# Changing a minibinder against a Rotaria ADP-ribosyltransferase

The target is NAD(P)(+)--arginine ADP-ribosyltransferase from unclassified Rotaria, possibly a single domain of it.

Target sequence: MNRFGDIEASFNELPPVYGYHAEKLVSLEKALEPIESQIDELPRFINIAKRDAHFPSEHGLTHDQSAAVYIYTMEWSDTTLYRVLNKALRSKNRLALKVWFPYLKLFDTALNKLPTVKDVVWRGVPLDIGKHFIKNQIFTWWSINSCSSSVKIIESFIGNNKNATFFLIEAVKGKNISGYTEYKNEDEIILRMGSQFRVKSDVLKQSNGPIL

Starting binder: GRYRFEYALTRRERRRLLDEAERILDRLGGRYPSLRRVVRDLRSRADEGSDFVINILEASLIHLDAVENDPDYERDAGYNRIFVFPFRELPRR

Predicted complex (target, then binder):
Amino acid sequence: MNRFGDIEASFNELPPVYGYHAEKLVSLEKALEPIESQIDELPRFINIAKRDAHFPSEHGLTHDQSAAVYIYTMEWSDTTLYRVLNKALRSKNRLALKVWFPYLKLFDTALNKLPTVKDVVWRGVPLDIGKHFIKNQIFTWWSINSCSSSVKIIESFIGNNKNATFFLIEAVKGKNISGYTEYKNEDEIILRMGSQFRVKSDVLKQSNGPIL
Amino acid sequence: GRYRFEYALTRRERRRLLDEAERILDRLGGRYPSLRRVVRDLRSRADEGSDFVINILEASLIHLDAVENDPDYERDAGYNRIFVFPFRELPRR
């Protein structure tokens, strides 16, 4: 499972997280120093991110801000940054998030400088979780939401799974990070922490034949 | 609304669905360039596109077109609108 399928499976409401907005911007290394024990080889992948991140930035990102986006998109182990971060963001223990605030400040500041997208984006998860979404429900995702405007990303979830749940999202303020990622052809759009959603469809049952 | 992800498509059925997809996108105006790109890519690779992708495209357009007539559409303008689709393994051709 990759970051496009790293979706909140629990539907319990979570308290908001806003405290990182007050943090000062620091280097990526300093922002992630408190996290090193949770993530395999983190210093190595920080160095790779700073080497390979898109810089100079046509959107005014600093080197550390561009690398903060780049490292989020990297995959190197079961404890890769986005998995550990999003697991923490999905936890009820909001005080445990304080160690992440310097990194979240870098990441959020970078997103604020990147192009805003109002378009359809896609996610999928290799789990049957559609039953938790009720038409007209409003909900909030407090993890960082990796979506793609390329439908090919969705095909990656077919694999060996018998069931999946796919999401079409009409994004209102997505952030286009595609120029700043390890995987440049994924057309990645981020829906930031605290994005609110209205469910527009019931879980659909199978039908016979094409609909159109 | 109903849709199907578990059927394989003949070449003629694919073409018909892509034609209908373009008609729906024309009614929706220029608002979904990502979906127009999907249709364009699928047409240029008529024998290579996945039936899964085309079935998802069909379902998406039906639901987006229906939302245009939703009396709550403007009330929800500040929310991301999310459509949830169950997926089943596609039949082999």

All structures here are predicted, and every outcome rests on scoring their interfaces rather than on measurement.

## Step 1

What do V38T and Y73R, in the binder's helices, and N80Q, in its strand, do?

Result: The variant scores far above the start and becomes the working design. Binder Gln80 keeps its backbone pairing with target Gln196 and Arg198, while its longer side chain adds packing against target Val172. Neither Thr38 nor Arg73 of the binder makes a lasting contact, so Gln80 is a plausible contributor, though it is not tested alone.

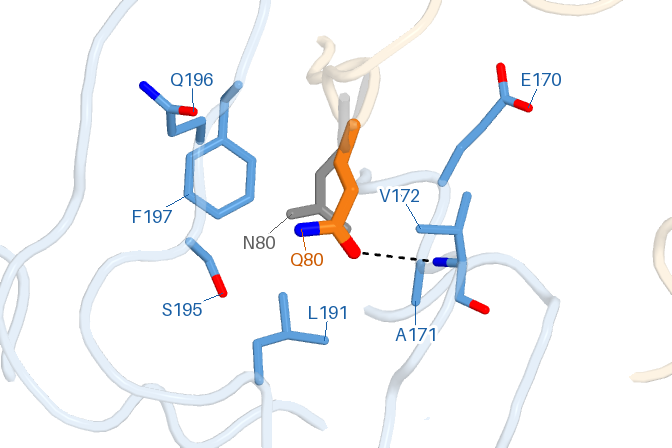
N80Q near target Val172, Gln196 and Phe197, with the old side chain gray, the new one orange and target residues blue. Each close-up shows one of several predicted models, with close polar atoms joined by dashes; the text follows the consensus of the predictions, so the two can differ.

## Step 2

How do the loop changes G1S and Y7F fare?

Result: They score level with the working design, which stays. Without its hydroxyl, binder residue 7 settles against target Gly209, to no evident benefit. Position 1 remains unengaged.

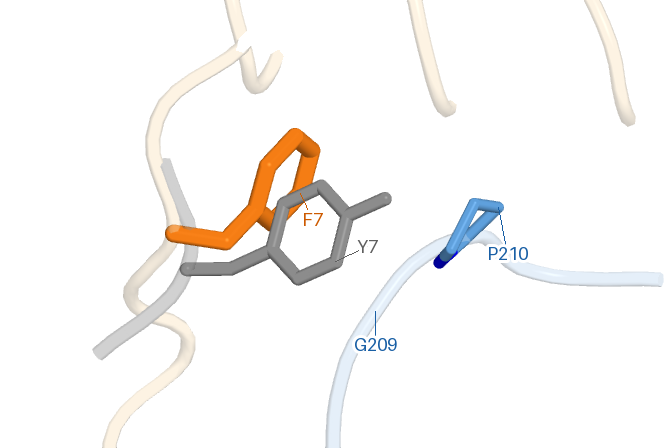
Y7F beside target Gly209 and Pro210.

## Step 3

What follows from Y3N in a loop and S34H in helix 2?

Result: The pair scores below the working design and is dropped. Binder Ser34 hydrogen-bonds to target Asp119 and the Val120 backbone. The bulkier histidine trades those side-chain bonds for packing against target Asp119 and Ser149, the likely cost, since position 3 has no stable contact.

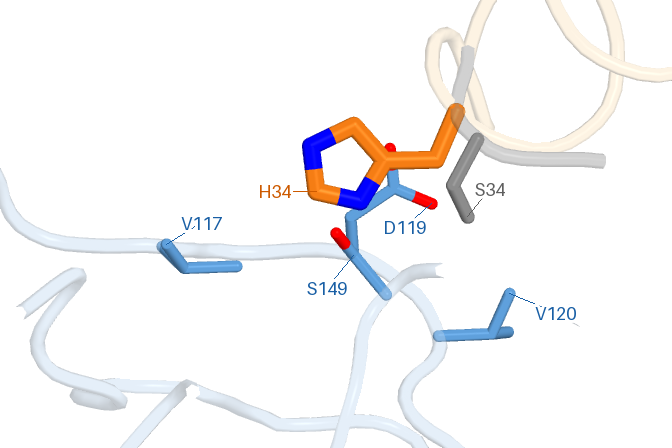
S34H among target Asp119, Val120 and Ser149.

## Step 4

What about R75Y in helix 4 and R88V in the tail?

Result: The score is about unchanged, and neither is kept. Binder position 88 gives up a salt bridge to target Asp128, and position 75 a backbone hydrogen bond to target Arg198. A new bridge from binder Asp70 to target Lys200 may compensate.

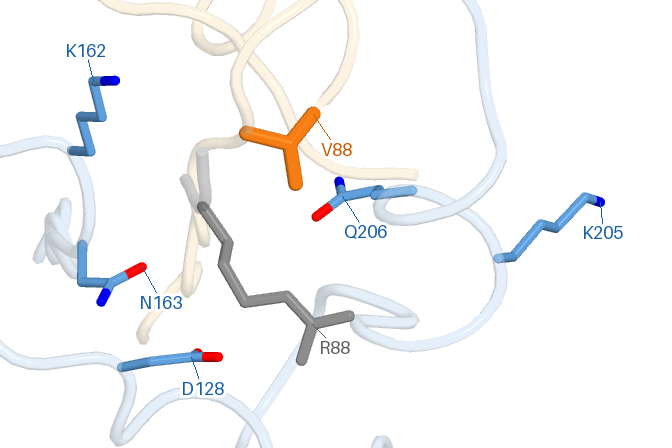
R88V with target Asp128 and Lys162.

## Step 5

How does the binder respond to two amides, Y7Q and R75N?

Result: It roughly ties the working design, which stands. Binder Gln7 finds no regular partner and Asn75 only grazes target Arg198, again suggesting that neither original side chain is essential.

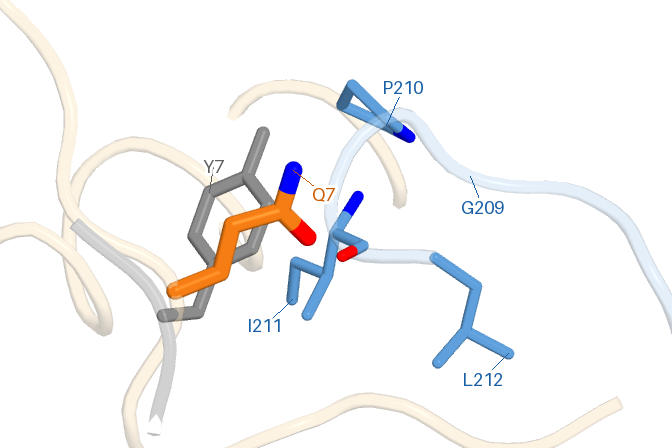
Y7Q near target Gly209, Pro210 and Ile211.

## Step 6

What happens with D76Q in helix 4, I82W in the strand and F87H just beyond it?

Result: This set scores far below the working design and is discarded. Binder Gln76 loses aspartate's salt bridges to target Arg198 and Lys200, and binder His87 loses packing against target Phe166. Binder Trp82 occupies the hydrophobic pocket around target Phe139, Trp141 and Phe167, but may crowd it. Any of these could be responsible.

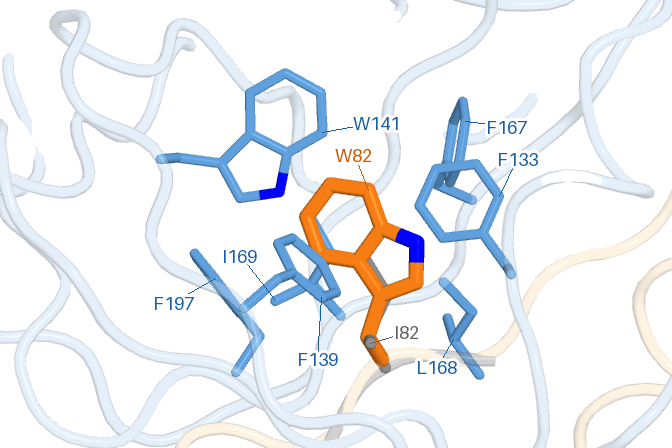
I82W among target Phe133, Phe139, Trp141 and Phe167.

## Step 7

Where do V67Q in helix 3 and the loop changes D70E and E89G lead?

Result: They score below the working design and are left behind. Binder Gln67 replaces packing against target Lys200 with a hydrogen bond, and binder Glu70 forms a salt bridge to that lysine. Binder Gly89 retains backbone pairing with target Lys162 but has no side chain to rest on it. Lost packing or glycine's flexibility may outweigh the polar gains.

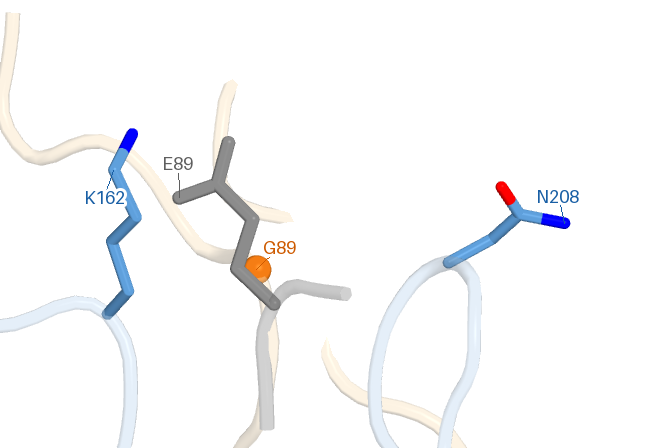
E89G beside target Lys162 and Asn208.

## Step 8

What comes of Y79F, just before the strand, and F85R within it?

Result: Scoring above the working design, this variant takes its place. Binder Phe79 adds target Arg198 to its packing partners, and binder Arg85 lies against target Phe166 while preserving their backbone pairing. The binder also shifts, letting its Arg45 form a salt bridge with target Glu155. The gain may come from either change or their joint repositioning of the binder.

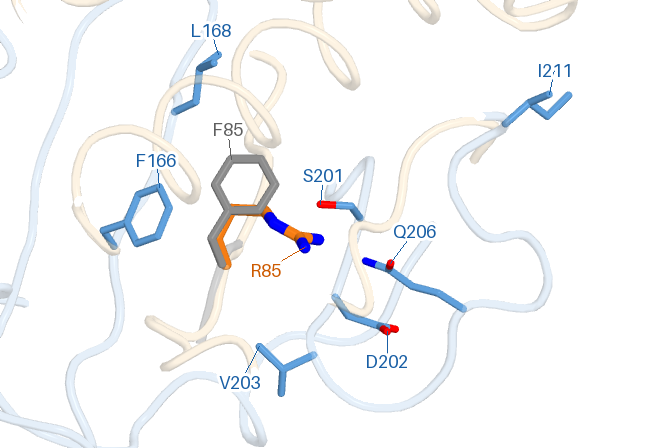
F85R near target Phe166, Asp202 and Gln206.

## Step 9

How do the loop changes F5L and Y32I combine with R37H in helix 2?

Result: Together they score below the working design and are rejected. Binder Tyr32 hydrogen-bonds to target Glu170; isoleucine, lacking a hydroxyl, leans on target Val120 instead. That seems the likeliest cost, as positions 5 and 37 have only marginal contacts.

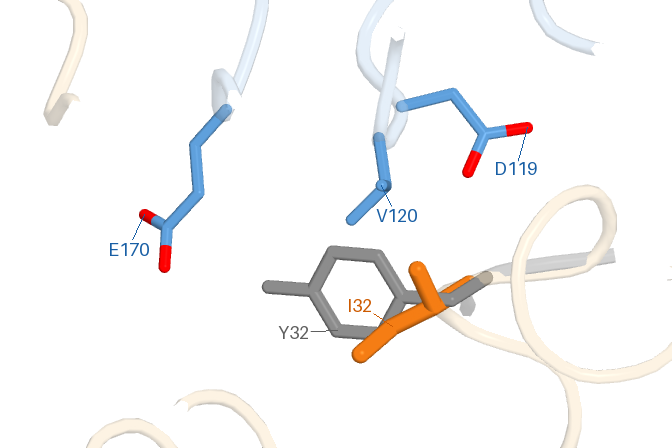
Y32I with target Asp119, Val120 and Glu170.

## Step 10

What is the effect of R4L in a loop and S60V in helix 3?

Result: The score holds about even, so the working design remains. Binder Leu4 meets target Gln206 as arginine does, and binder Val60 rests against target Trp122 without a clear payoff.

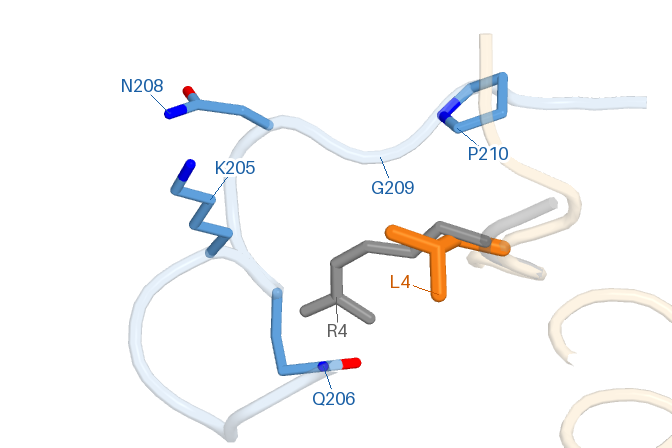
R4L near target Gln206 and Gly209.

## Step 11

What if P33N, in helix 2, accompanies D76Q?

Result: This variant scores below the working design and is set aside. Neutral binder Gln76 offers a hydrogen bond to target Arg198 in place of salt bridges to Arg198 and Lys200. Charge probably matters here, although binder Asn33 also loses proline's packing against target Asp119.

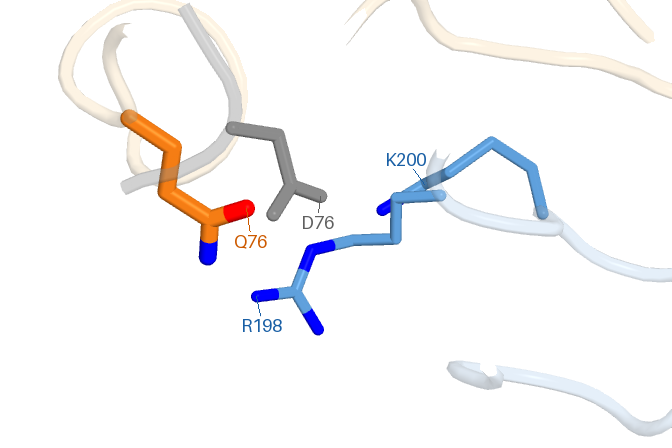
D76Q beside target Arg198 and Lys200.

## Step 12

How do R75D, F79Y and R85L, spanning helix 4 to the strand, perform?

Result: They score far below the working design and are not adopted. Binder Asp75 hardly reaches target Arg198 despite their opposite charges, and binder Tyr79 loses packing there. Binder Leu85 still contacts target Phe166, but the binder moves, breaking its Arg45 bridge to target Glu155. Undoing contacts gained in step 8 may explain part of the drop.

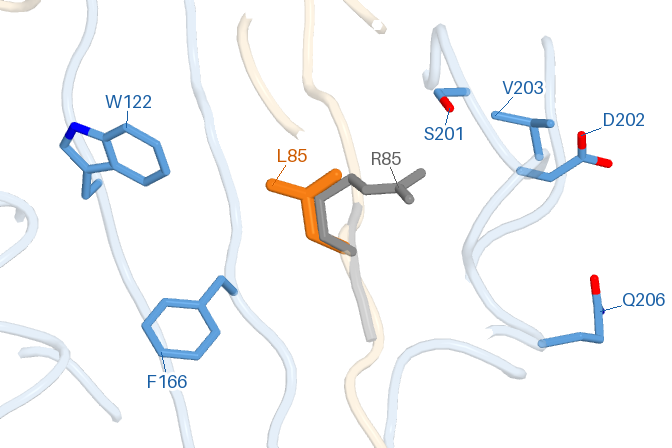
R85L near target Phe166, Asp202 and Val203.

## Step 13

What do F52L in helix 3, D76L in helix 4 and V84A in the strand yield?

Result: The score falls far below that of the working design, which is retained. Binder Leu76 cannot form aspartate's salt bridges. The smaller binder Leu52 loses target Val151 and Ile158, while binder Ala84 loses target Phe133 and Phe167, and the binder shifts. Lost charge and hydrophobic bulk could both contribute.

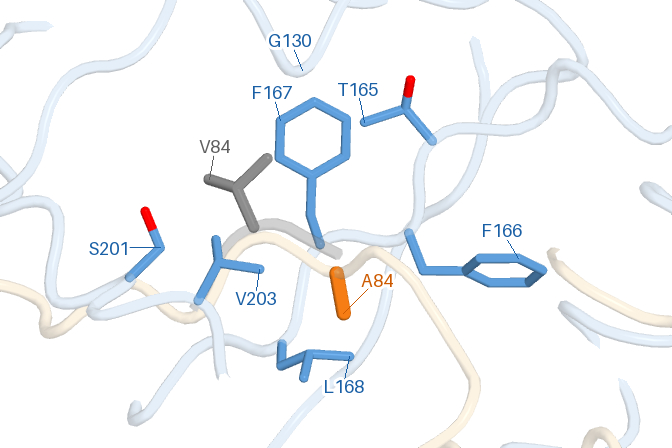
V84A among target Phe167, Leu168 and Ser201.

## Step 14

What about the aromatic changes F5W, in a loop, and N55F, in helix 3?

Result: The pair scores below the working design and is dropped. Binder Trp5 only brushes target Ile211, and binder Phe55 contacts target Phe166, as asparagine already does. Nearby, binder Ala59 loses that same partner and binder Phe52 trades target Ile158 for it, so the added ring may disturb its neighbours.

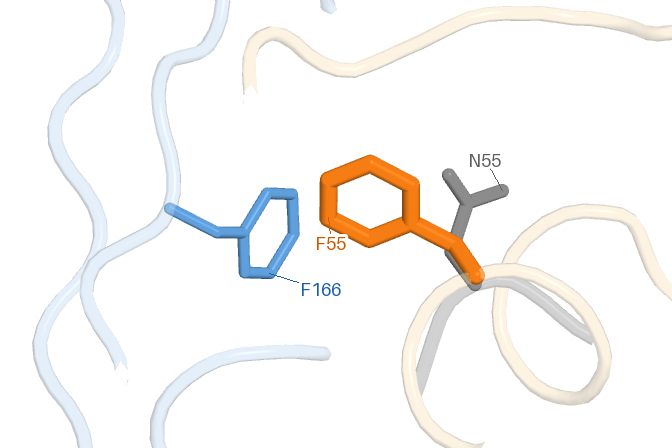
N55F beside target Phe166.

## Step 15

How do Y32K and P33H, at the entrance to helix 2, fare?

Result: They score below the working design, and neither carries forward. Although positive, binder Lys32 does not take over tyrosine's bond to target Glu170, and binder His33 packs against target Val120 instead of Asp119. Shape seems to count for more than charge here.

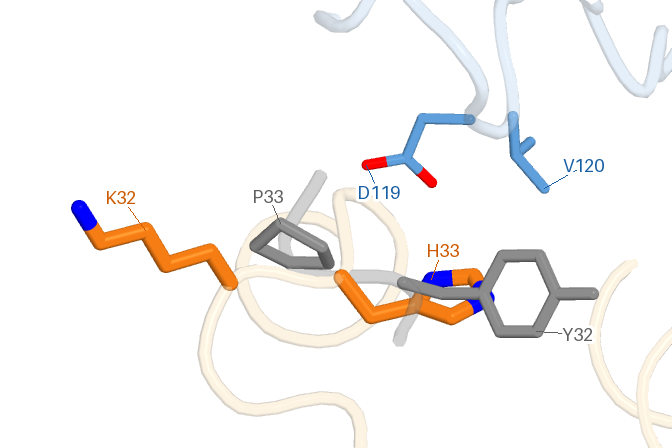
Y32K and P33H near target Asp119 and Val120, with the old binder laid onto the new pose.

## Step 16

What happens with H63F in helix 3 and Q80N and R85N in the strand?

Result: The variant scores on a par with the working design, which stays. Binder Phe63 keeps histidine's packing without its hydrogen bond to target Glu170, and both asparagines preserve backbone pairing. This cautions against crediting the earlier gains to binder Gln80 or Arg85 alone.

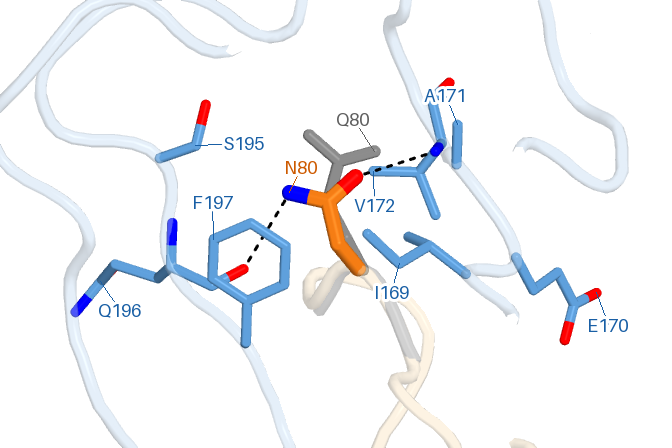
Q80N near target Val172, Gln196 and Phe197.

## What does this target want from a binder?

The best design carries V38T, Y73R, Y79F, N80Q and F85R. It scores far above the start, with a confidently predicted interface.

Its sequence: GRYRFEYALTRRERRRLLDEAERILDRLGGRYPSLRRTVRDLRSRADEGSDFVINILEASLIHLDAVENDPDRERDAGFQRIFVRPFRELPRR

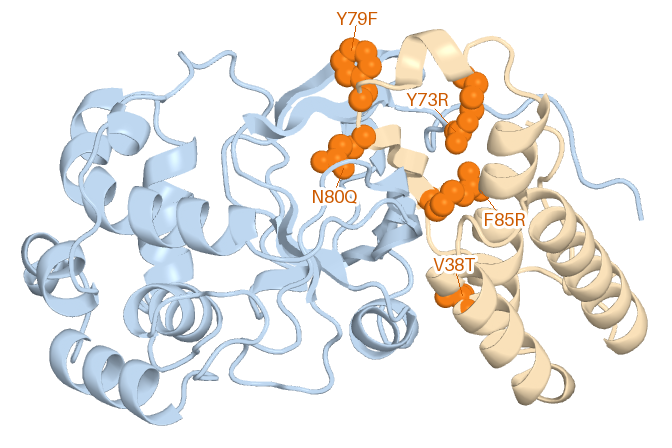
The whole final complex, target pale blue and binder pale orange, with side chains that differ from the start as orange spheres.

The predictions favor a binder whose residues 80 to 87 pair backbone to backbone with the target. Hydrophobic binder Ile82 and Val84 meet the aromatic cluster around target Phe167, while binder Phe52, Phe79 and Phe87 add flanking packing. Position 80 accepts either amide, and position 85 arginine or asparagine.

They also favor an acidic binder Asp76 facing target Arg198 and Lys200, binder Tyr32 bonding to target Glu170, and compact binder Pro33 and Ser34 beside target Asp119.

They argue against neutralizing binder position 76, replacing residues 32 to 34, shrinking 52 or 84, enlarging 55 or 82, or placing histidine at 87 or glycine at 89. Because every step combines changes, each of these preferences is an inference.